# A nanobody against an Enterobacteriaceae helix-turn-helix protein

The target was a DNA-binding helix-turn-helix (HTH) domain-containing protein from Enterobacteriaceae, possibly just one domain of it: MLTQDLPSELFETTIPDSPTQMQPDSWATLLGQWADRALRSGHQNLLSEAQPEMERTLLTTALRHTQGHKQEAARLLGWGRNTLTRKLKELGME

The starting binder was a 114-residue nanobody: QVQLVESGGGLVQVGGSLRLSCVVSGSTFDISGTGWYRQAPGKRREMVADINLFGIPSYAGSVKGRFTISRDNAKKTSYLQMNNVKPEDTGVYYCRLTSSRSYWGQGTQVTVSS

Backbone model:
Amino acid sequence: MLTQDLPSELFETTIPDSPTQMQPDSWATLLGQWADRALRSGHQNLLSEAQPEMERTLLTTALRHTQGHKQEAARLLGWGRNTLTRKLKELGME
Amino acid sequence: QVQLVESGGGLVQVGGSLRLSCVVSGSTFDISGTGWYRQAPGKRREMVADINLFGIPSYAGSVKGRFTISRDNAKKTSYLQMNNVKPEDTGVYYCRLTSSRSYWGQGTQVTVSS
């Protein structure tokens, strides 16, 4: 039985971990941690922050992959060229 | 409404250091990404450093190892520590929040003299 244990500090650990962090958390884990902090802080409308971050990241990555060729980058993202042009403007990337 | 005010710019000698600050008014600072951009005369505005909404920093290659971006959520302030500055670091430096309505400051001039 047992014990759940009492204080987890008994394992440690009181020394702060010095996380070498050689294994980054997964994308979904990072998003969940951010969302949890945002909700605990009383924020709403989390998508208004998260969706543009995702879109800027994907746009930046696709544009690097295509060396700046916008029509090809749009196709890689599943968008038409007009959609990519509008997103670049909306996201402050033009 | 959100306002960003940069400060700390000025004249600095080659090899010197300067710290820029950006105070943000508004409720979204602690959950938004922050960034610093610069624009030299006749050039496009370019990213210098940024911290995404997960807290992960990124740097332009030209400043990596010399500049450090940081933030203090309690003070709603973003910082850019500029060390070992070079003449090509001269320009107007802008602070940014990278939410769905990108917010920019008005800029602070940094001039590196030889």

The site was mostly helical. It offered a hydrophobic patch around the target's Leu30, Leu31 and Trp34, a loop bearing His43, and a more polar stretch with Glu49, Glu53 and Arg56. The nanobody met Trp34, His43 and Glu49 with its CDR1 loop, the hydrophobic patch with CDR2, and Ser48 and Arg56 with CDR3. Residues are numbered sequentially along each chain, not by an antibody scheme.

All structures and binding effects here were computed, not measured. Each design was made from, and compared with, the best one so far, called the template.

## CDR2 and the hydrophobic patch

As a result of mutating Phe54 to Gly, predicted affinity was lost. The ring had rested against the target's Leu30, Leu31 and Trp34, and without it no reliable binding pose emerged. Glycine probably left this nonpolar surface uncovered.

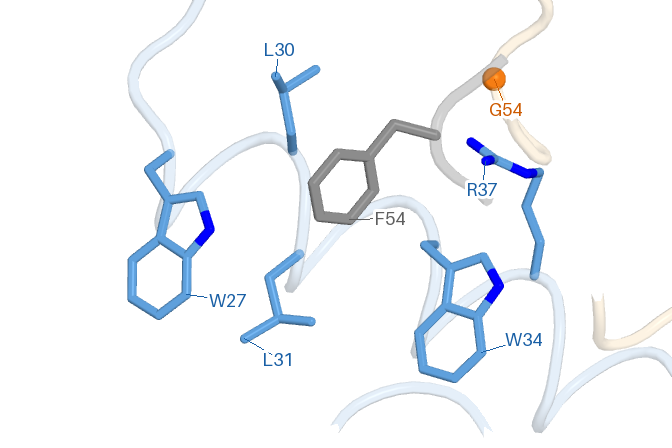
Phe54 to Gly, overlaid on the template's pose near the target's Leu30, Leu31 and Trp34, with the old side chain gray, the new one orange and target residues blue. Only one of the repeated predictions is pictured each time, with dashes for its possible hydrogen bonds; only those that persist from model to model count as bonds in the text.

Binding after mutating Leu53 to Phe and Ser102 to Ile was predicted to be stronger. Leu53 had touched the target's Trp34 and Glu53, and the broader ring also reached Leu31 and Ala50. Ser102 had only grazed the target's Leu91, whereas Ile102 lay against Arg56. The binder's Ser99 and Ser100 gained backbone hydrogen bonds to Arg56 and Glu49 respectively, while its Ile31 and Ser32 lost their hold on Glu49, and its Arg96 no longer sat near the like-charged Arg56. Either mutation could have driven the gain, and both entered the template.

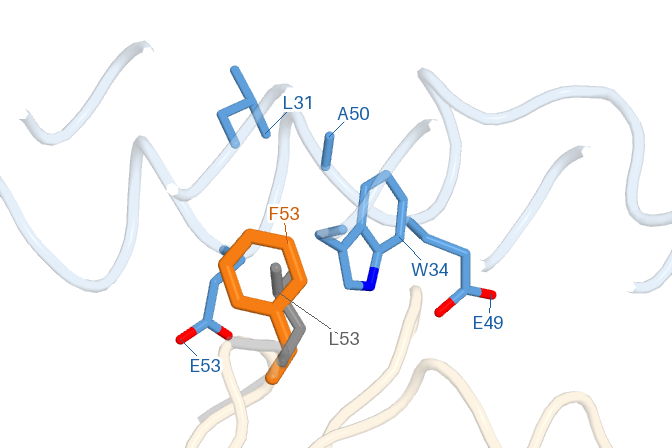
Leu53 to Phe, with the target's Leu31, Trp34, Ala50 and Glu53.

Following mutation of Phe53 to Trp, the nanobody was predicted to bind more weakly. Tryptophan still met the target's Trp34, Ala50 and Glu53 and added a backbone hydrogen bond to Arg37, but it lost Leu31. The larger ring may have been unable to settle as closely into the patch.

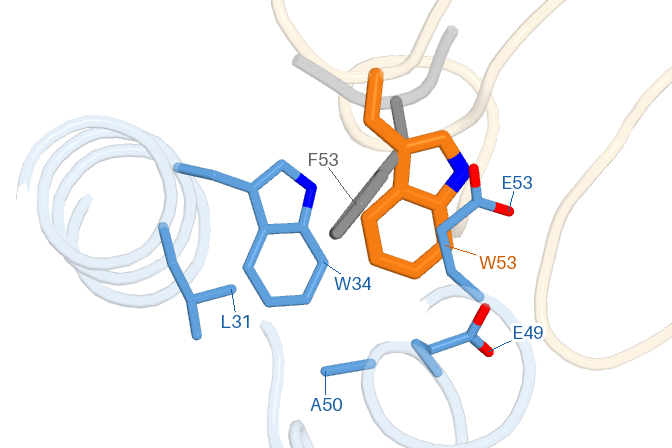
Phe53 to Trp, with the target's Leu31, Trp34, Ala50 and Glu53.

As a result of mutating Phe53 to Thr, much predicted affinity was lost, and the placement of the binder became uncertain. Threonine, short and partly polar, probably could not span the surface from the target's Leu31 to Glu53 as the ring had.

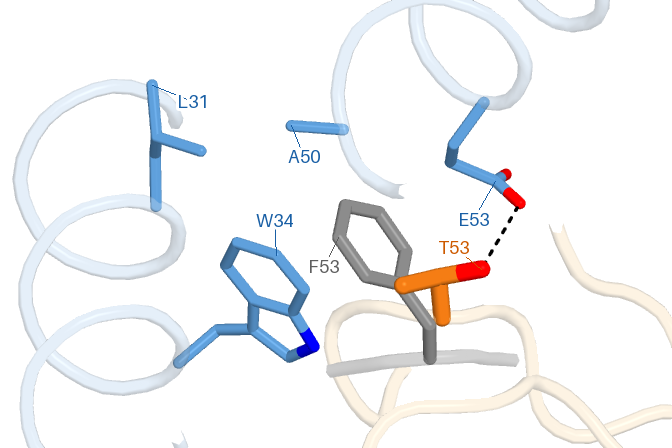
Phe53 to Thr, with the target's Leu31, Trp34, Ala50 and Glu53.

Binding after mutating Phe54 to Glu was computed to be far weaker, with no dependable pose. In this template the ring lay on the target's Leu30 and Leu31. A carboxylate there would have to shed water without a compensating partner, a likely reason for the drop.

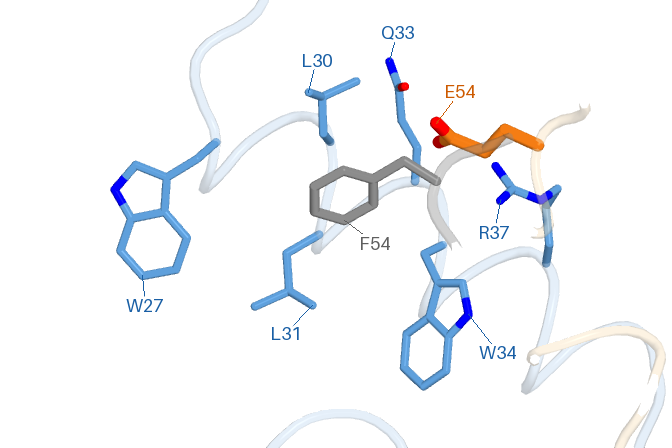
Phe54 to Glu, overlaid on the template's pose near the target's Leu30, Leu31 and Trp34.

## CDR3 and the charged stretch

Following mutation of Ser99 to Tyr, the nanobody was expected to bind far more weakly. Ser99 had hydrogen-bonded to the target's Arg56 through the backbone, and the variant had no credible pose. A bulky ring may have kept the loop from approaching closely enough.

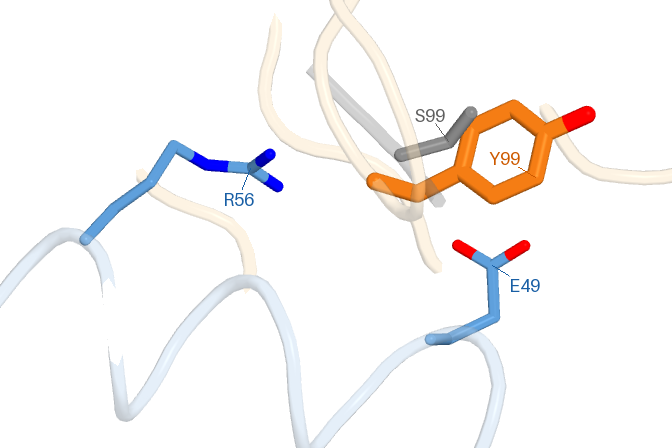
Ser99 to Tyr, overlaid on the template's pose near the target's Glu49 and Arg56.

As a result of mutating Ser100 to Gly, predicted affinity was essentially neither gained nor lost. This position's backbone hydrogen bond moved from the target's Glu49 to Arg56, while Ser99 gave up its own bond to Arg56. The binder's Phe53 also gained contact with Glu49, Phe54 a backbone hydrogen bond to Arg37, and Arg101 contact with Leu91. The exchanges apparently balanced out, and the template kept Ser100.

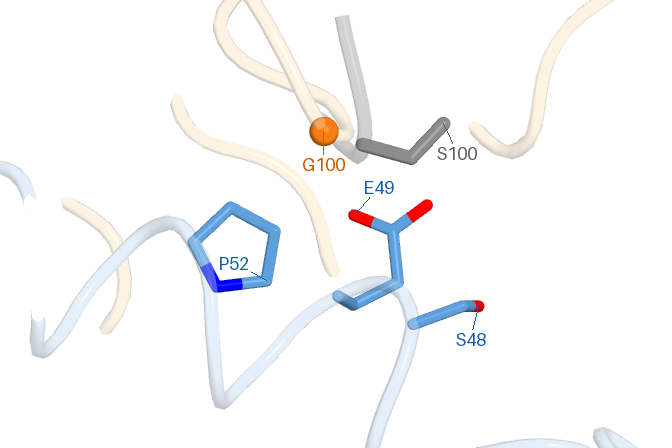
Ser100 to Gly, with the target's Ser48, Glu49 and Pro52.

## CDR1, CDR2 and the surface around the target's Trp34

Binding after mutating Ser32 to Gly, Phe53 to Met and Ile102 to Ser was predicted to be far weaker, and no pose could be trusted. Ser32 had merely brushed the target's Glu49, but Phe53 had covered part of the hydrophobic patch and Ile102 had leaned on Arg56. Giving up that packing was a plausible cause, though no single mutation could be blamed.

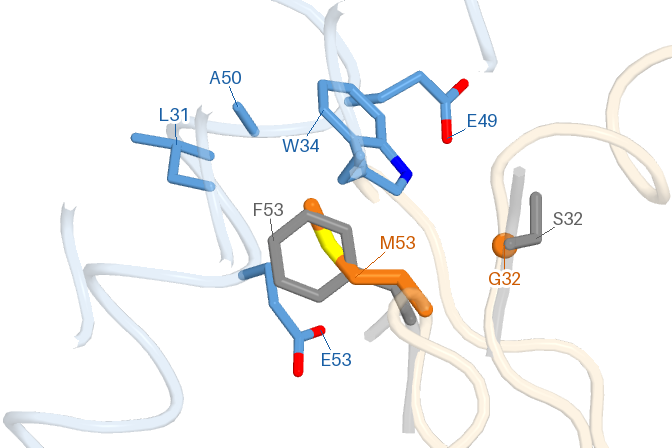
Phe53 to Met and Ser32 to Gly, overlaid on the template's pose near the target's Leu31, Trp34, Glu49 and Glu53.

Following mutation of Ser32 to Gly and Phe53 to Ile, the nanobody was modelled as binding far more weakly. The pose was unresolved even with Ile102 retained. Isoleucine branches close to the backbone and may have fitted poorly against the target's Trp34, although glycine could also have loosened CDR1.

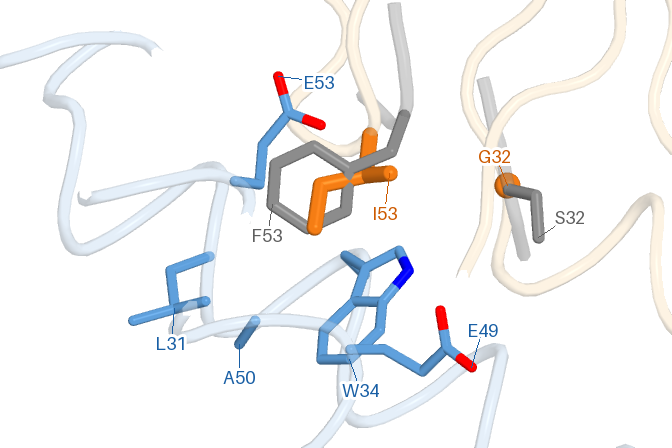
Phe53 to Ile and Ser32 to Gly, with the target's Leu31, Trp34, Glu49 and Glu53.

As a result of mutating Phe53 to Ile and Ile102 to Ser, predicted affinity fell sharply. Ser32 was intact this time, yet no convincing pose appeared. Both positions had packed against the target, so the effect of losing the ring could not be separated from that of shortening the side chain beside the target's Arg56.

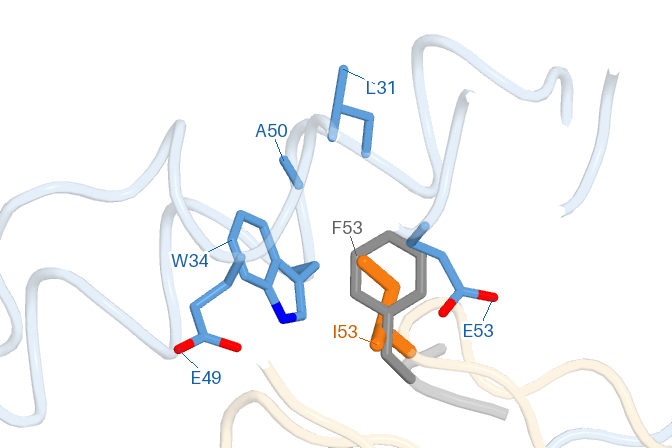
Phe53 to Ile, with the target's Leu31, Trp34, Ala50 and Glu53.

Binding after mutating Phe53 to Val and Thr98 to Glu was expected to be far weaker, again without a settled pose. Valine offered much less surface than the ring. Thr98 had lightly touched the target's Glu53 and Arg56, so a glutamate there might have been repelled by the former despite the nearby positive charge.

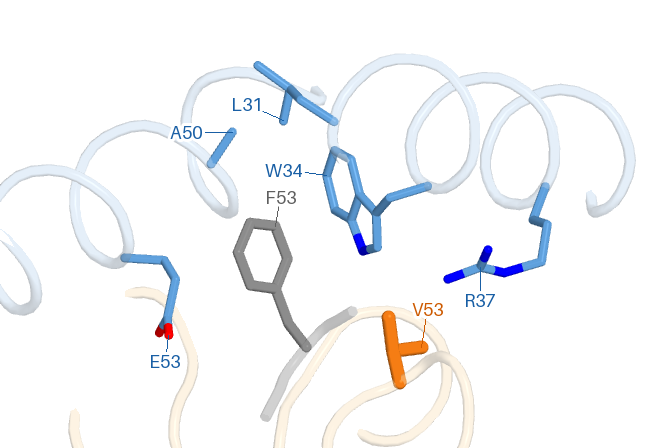
Phe53 to Val, overlaid on the template's pose near the target's Leu31, Trp34, Ala50 and Glu53.

Following mutation of Ile31 to Asn, Phe53 to Ile and Phe54 to Leu, the nanobody was predicted to bind far more weakly. Ile31 had nestled against the target's Trp34, Ala38 and His43, with a backbone hydrogen bond to Trp34, while the two rings had covered the adjoining patch. With all of these changed and no reliable pose, the individual effects remained unknown.

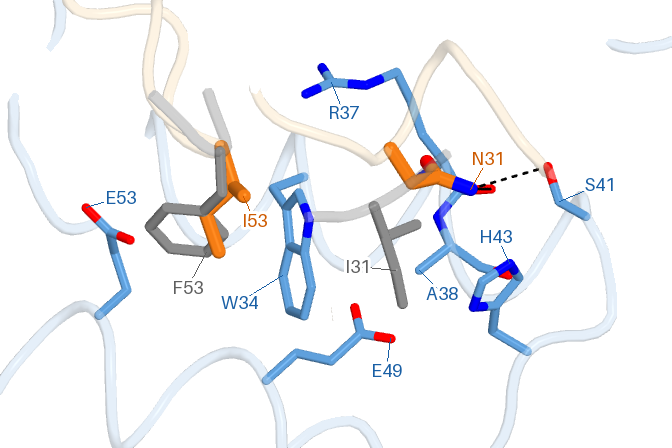
Ile31 to Asn and Phe53 to Ile, with the target's Trp34, Ala38, His43 and Glu53.

As a result of mutating Ile31 to Leu alone, predicted affinity dropped steeply and the pose became doubtful. Leucine matches isoleucine in size and hydrophobicity but branches one carbon farther out. This suggested that the niche formed by the target's Trp34, Ala38 and His43 was sensitive to shape.

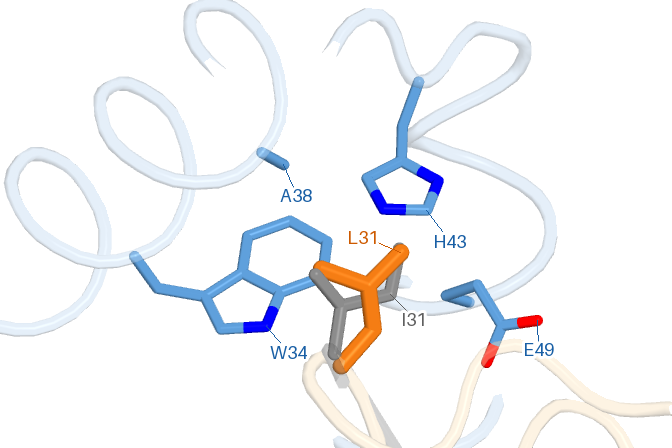
Ile31 to Leu, with the target's Trp34, Ala38, His43 and Glu49.

## CDR3 at the target's Glu53, and the CDR2 edge

Binding after mutating Ile56 to Val and Ser99 to Gly was computed to be about the same. The binder's Ile56 had just reached the target's Leu30, and valine made no lasting contact. Gly99 kept the backbone hydrogen bond to the target's Arg56 and added one to Glu53, which Thr98 now also bonded. The extra bonds brought no clear net benefit, and the template was unchanged.

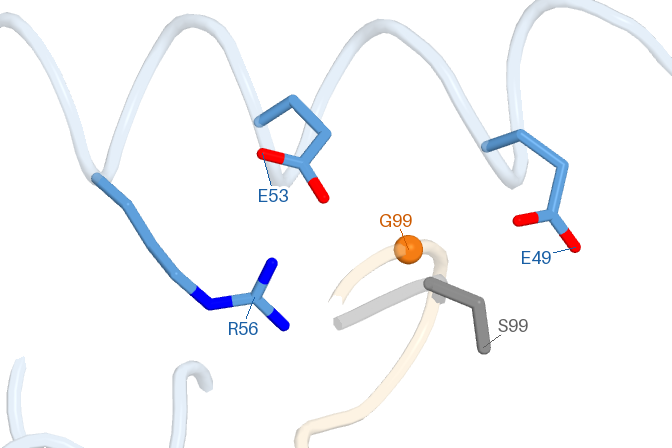
Ser99 to Gly, with the target's Glu49, Glu53 and Arg56.

Following mutation of Ser58 to Thr, Thr98 to Ser and Ser99 to Gly, the nanobody was predicted to bind more strongly. Position 58 had no steady contact with the target before or after. Ser98 hydrogen-bonded to the target's Glu53, which threonine had only skimmed in the template, and Gly99 again made backbone bonds to Glu53 and Arg56. Smaller residues may have let CDR3 sit more comfortably, but the preceding design had similar bonds, so contacts did not fully explain the gain. All three mutations were carried forward.

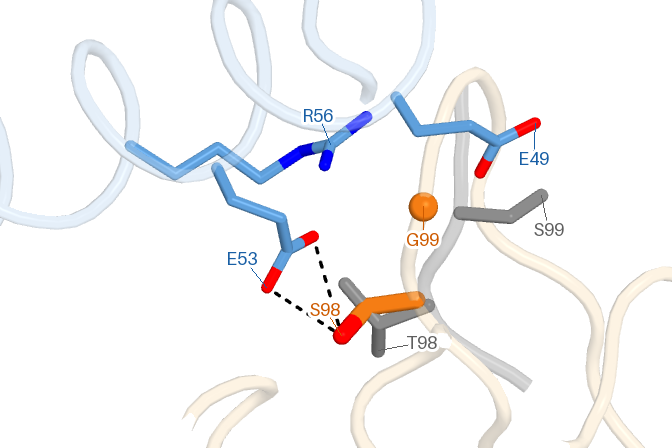
Ser99 to Gly and Thr98 to Ser, with the target's Glu49, Glu53 and Arg56.

As a result of mutating Phe54 to Tyr, Ser100 to Asp and Ile102 to Val, a great deal of predicted affinity was lost, along with any clear pose. Tyrosine brought a hydroxyl toward the target's Leu30, Leu31 and Trp34. Aspartate put a negative charge where the backbone had bonded to the target's Glu49, and valine shortened the side chain resting on Arg56. Any of these could have contributed.

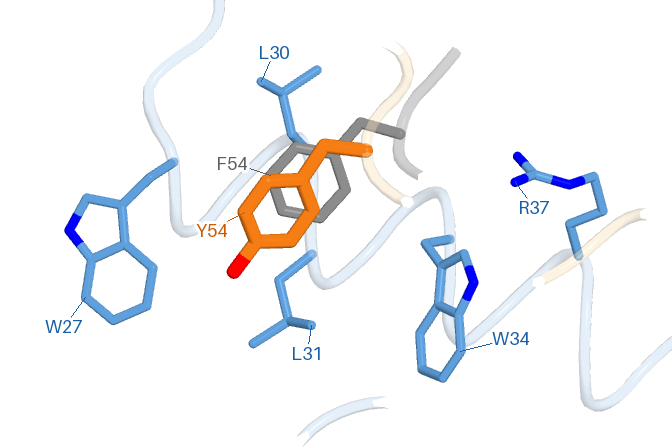
Phe54 to Tyr, with the target's Leu30, Leu31 and Trp34.

Binding after mutating Phe54 to Leu alone was predicted to be stronger. Leucine kept the contacts with the target's Leu30, Leu31 and Trp34, and the binder's Ile56 now packed on Leu30, although Gly99 lost its bond to Glu53. A more compact hydrophobic side chain may have let CDR2 seat better. The same mutation had appeared in a much poorer design on an earlier template, a reminder that a combination says little about each of its parts. Leu54 was kept.

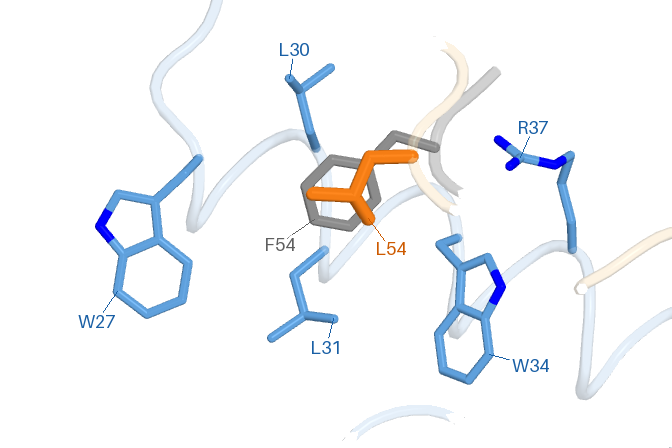
Phe54 to Leu, with the target's Leu30, Leu31 and Trp34.

## The whole interface

That last design was the best overall, carrying Leu53 to Phe, Phe54 to Leu, Ser58 to Thr, Thr98 to Ser, Ser99 to Gly and Ser102 to Ile. It was predicted to bind far better than the starting nanobody, though its modelled interface was only moderately certain.

Its sequence was: QVQLVESGGGLVQVGGSLRLSCVVSGSTFDISGTGWYRQAPGKRREMVADINFLGIPTYAGSVKGRFTISRDNAKKTSYLQMNNVKPEDTGVYYCRLSGSRIYWGQGTQVTVSS

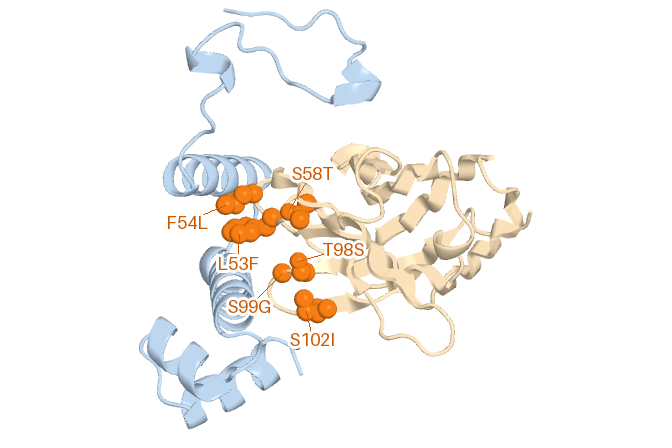
The whole final complex, with the target pale blue, the binder pale orange and side chains that differ from the start shown as orange spheres.

## What this target wants from a binder

The predictions favored well-fitted hydrophobic side chains around the target's Trp34. At binder position 31 they favored isoleucine, against Trp34, Ala38 and His43, beside an Asp30 that hydrogen-bonded to His43. At position 53 they favored phenylalanine, reaching from the target's Leu31 to Glu53. At position 54 they favored leucine over phenylalanine on the target's Leu30, Leu31 and Trp34, with the binder's Ile56 also covering Leu30.

Along the target's Glu49, Glu53 and Arg56, they favored small CDR3 residues that hydrogen-bonded through hydroxyls or backbone: Ser98, Gly99, and serine or glycine at 100. Ile102 supplied packing on Arg56, although its contribution, like those of Ser98 and Gly99, was never isolated.

The predictions argued against leucine at binder position 31, tryptophan or threonine at 53, glycine or glutamate at 54, and tyrosine at 99. Methionine, isoleucine or valine at 53 and acidic residues at 98 or 100 also fared badly, but only alongside other mutations, so the case against them was less certain.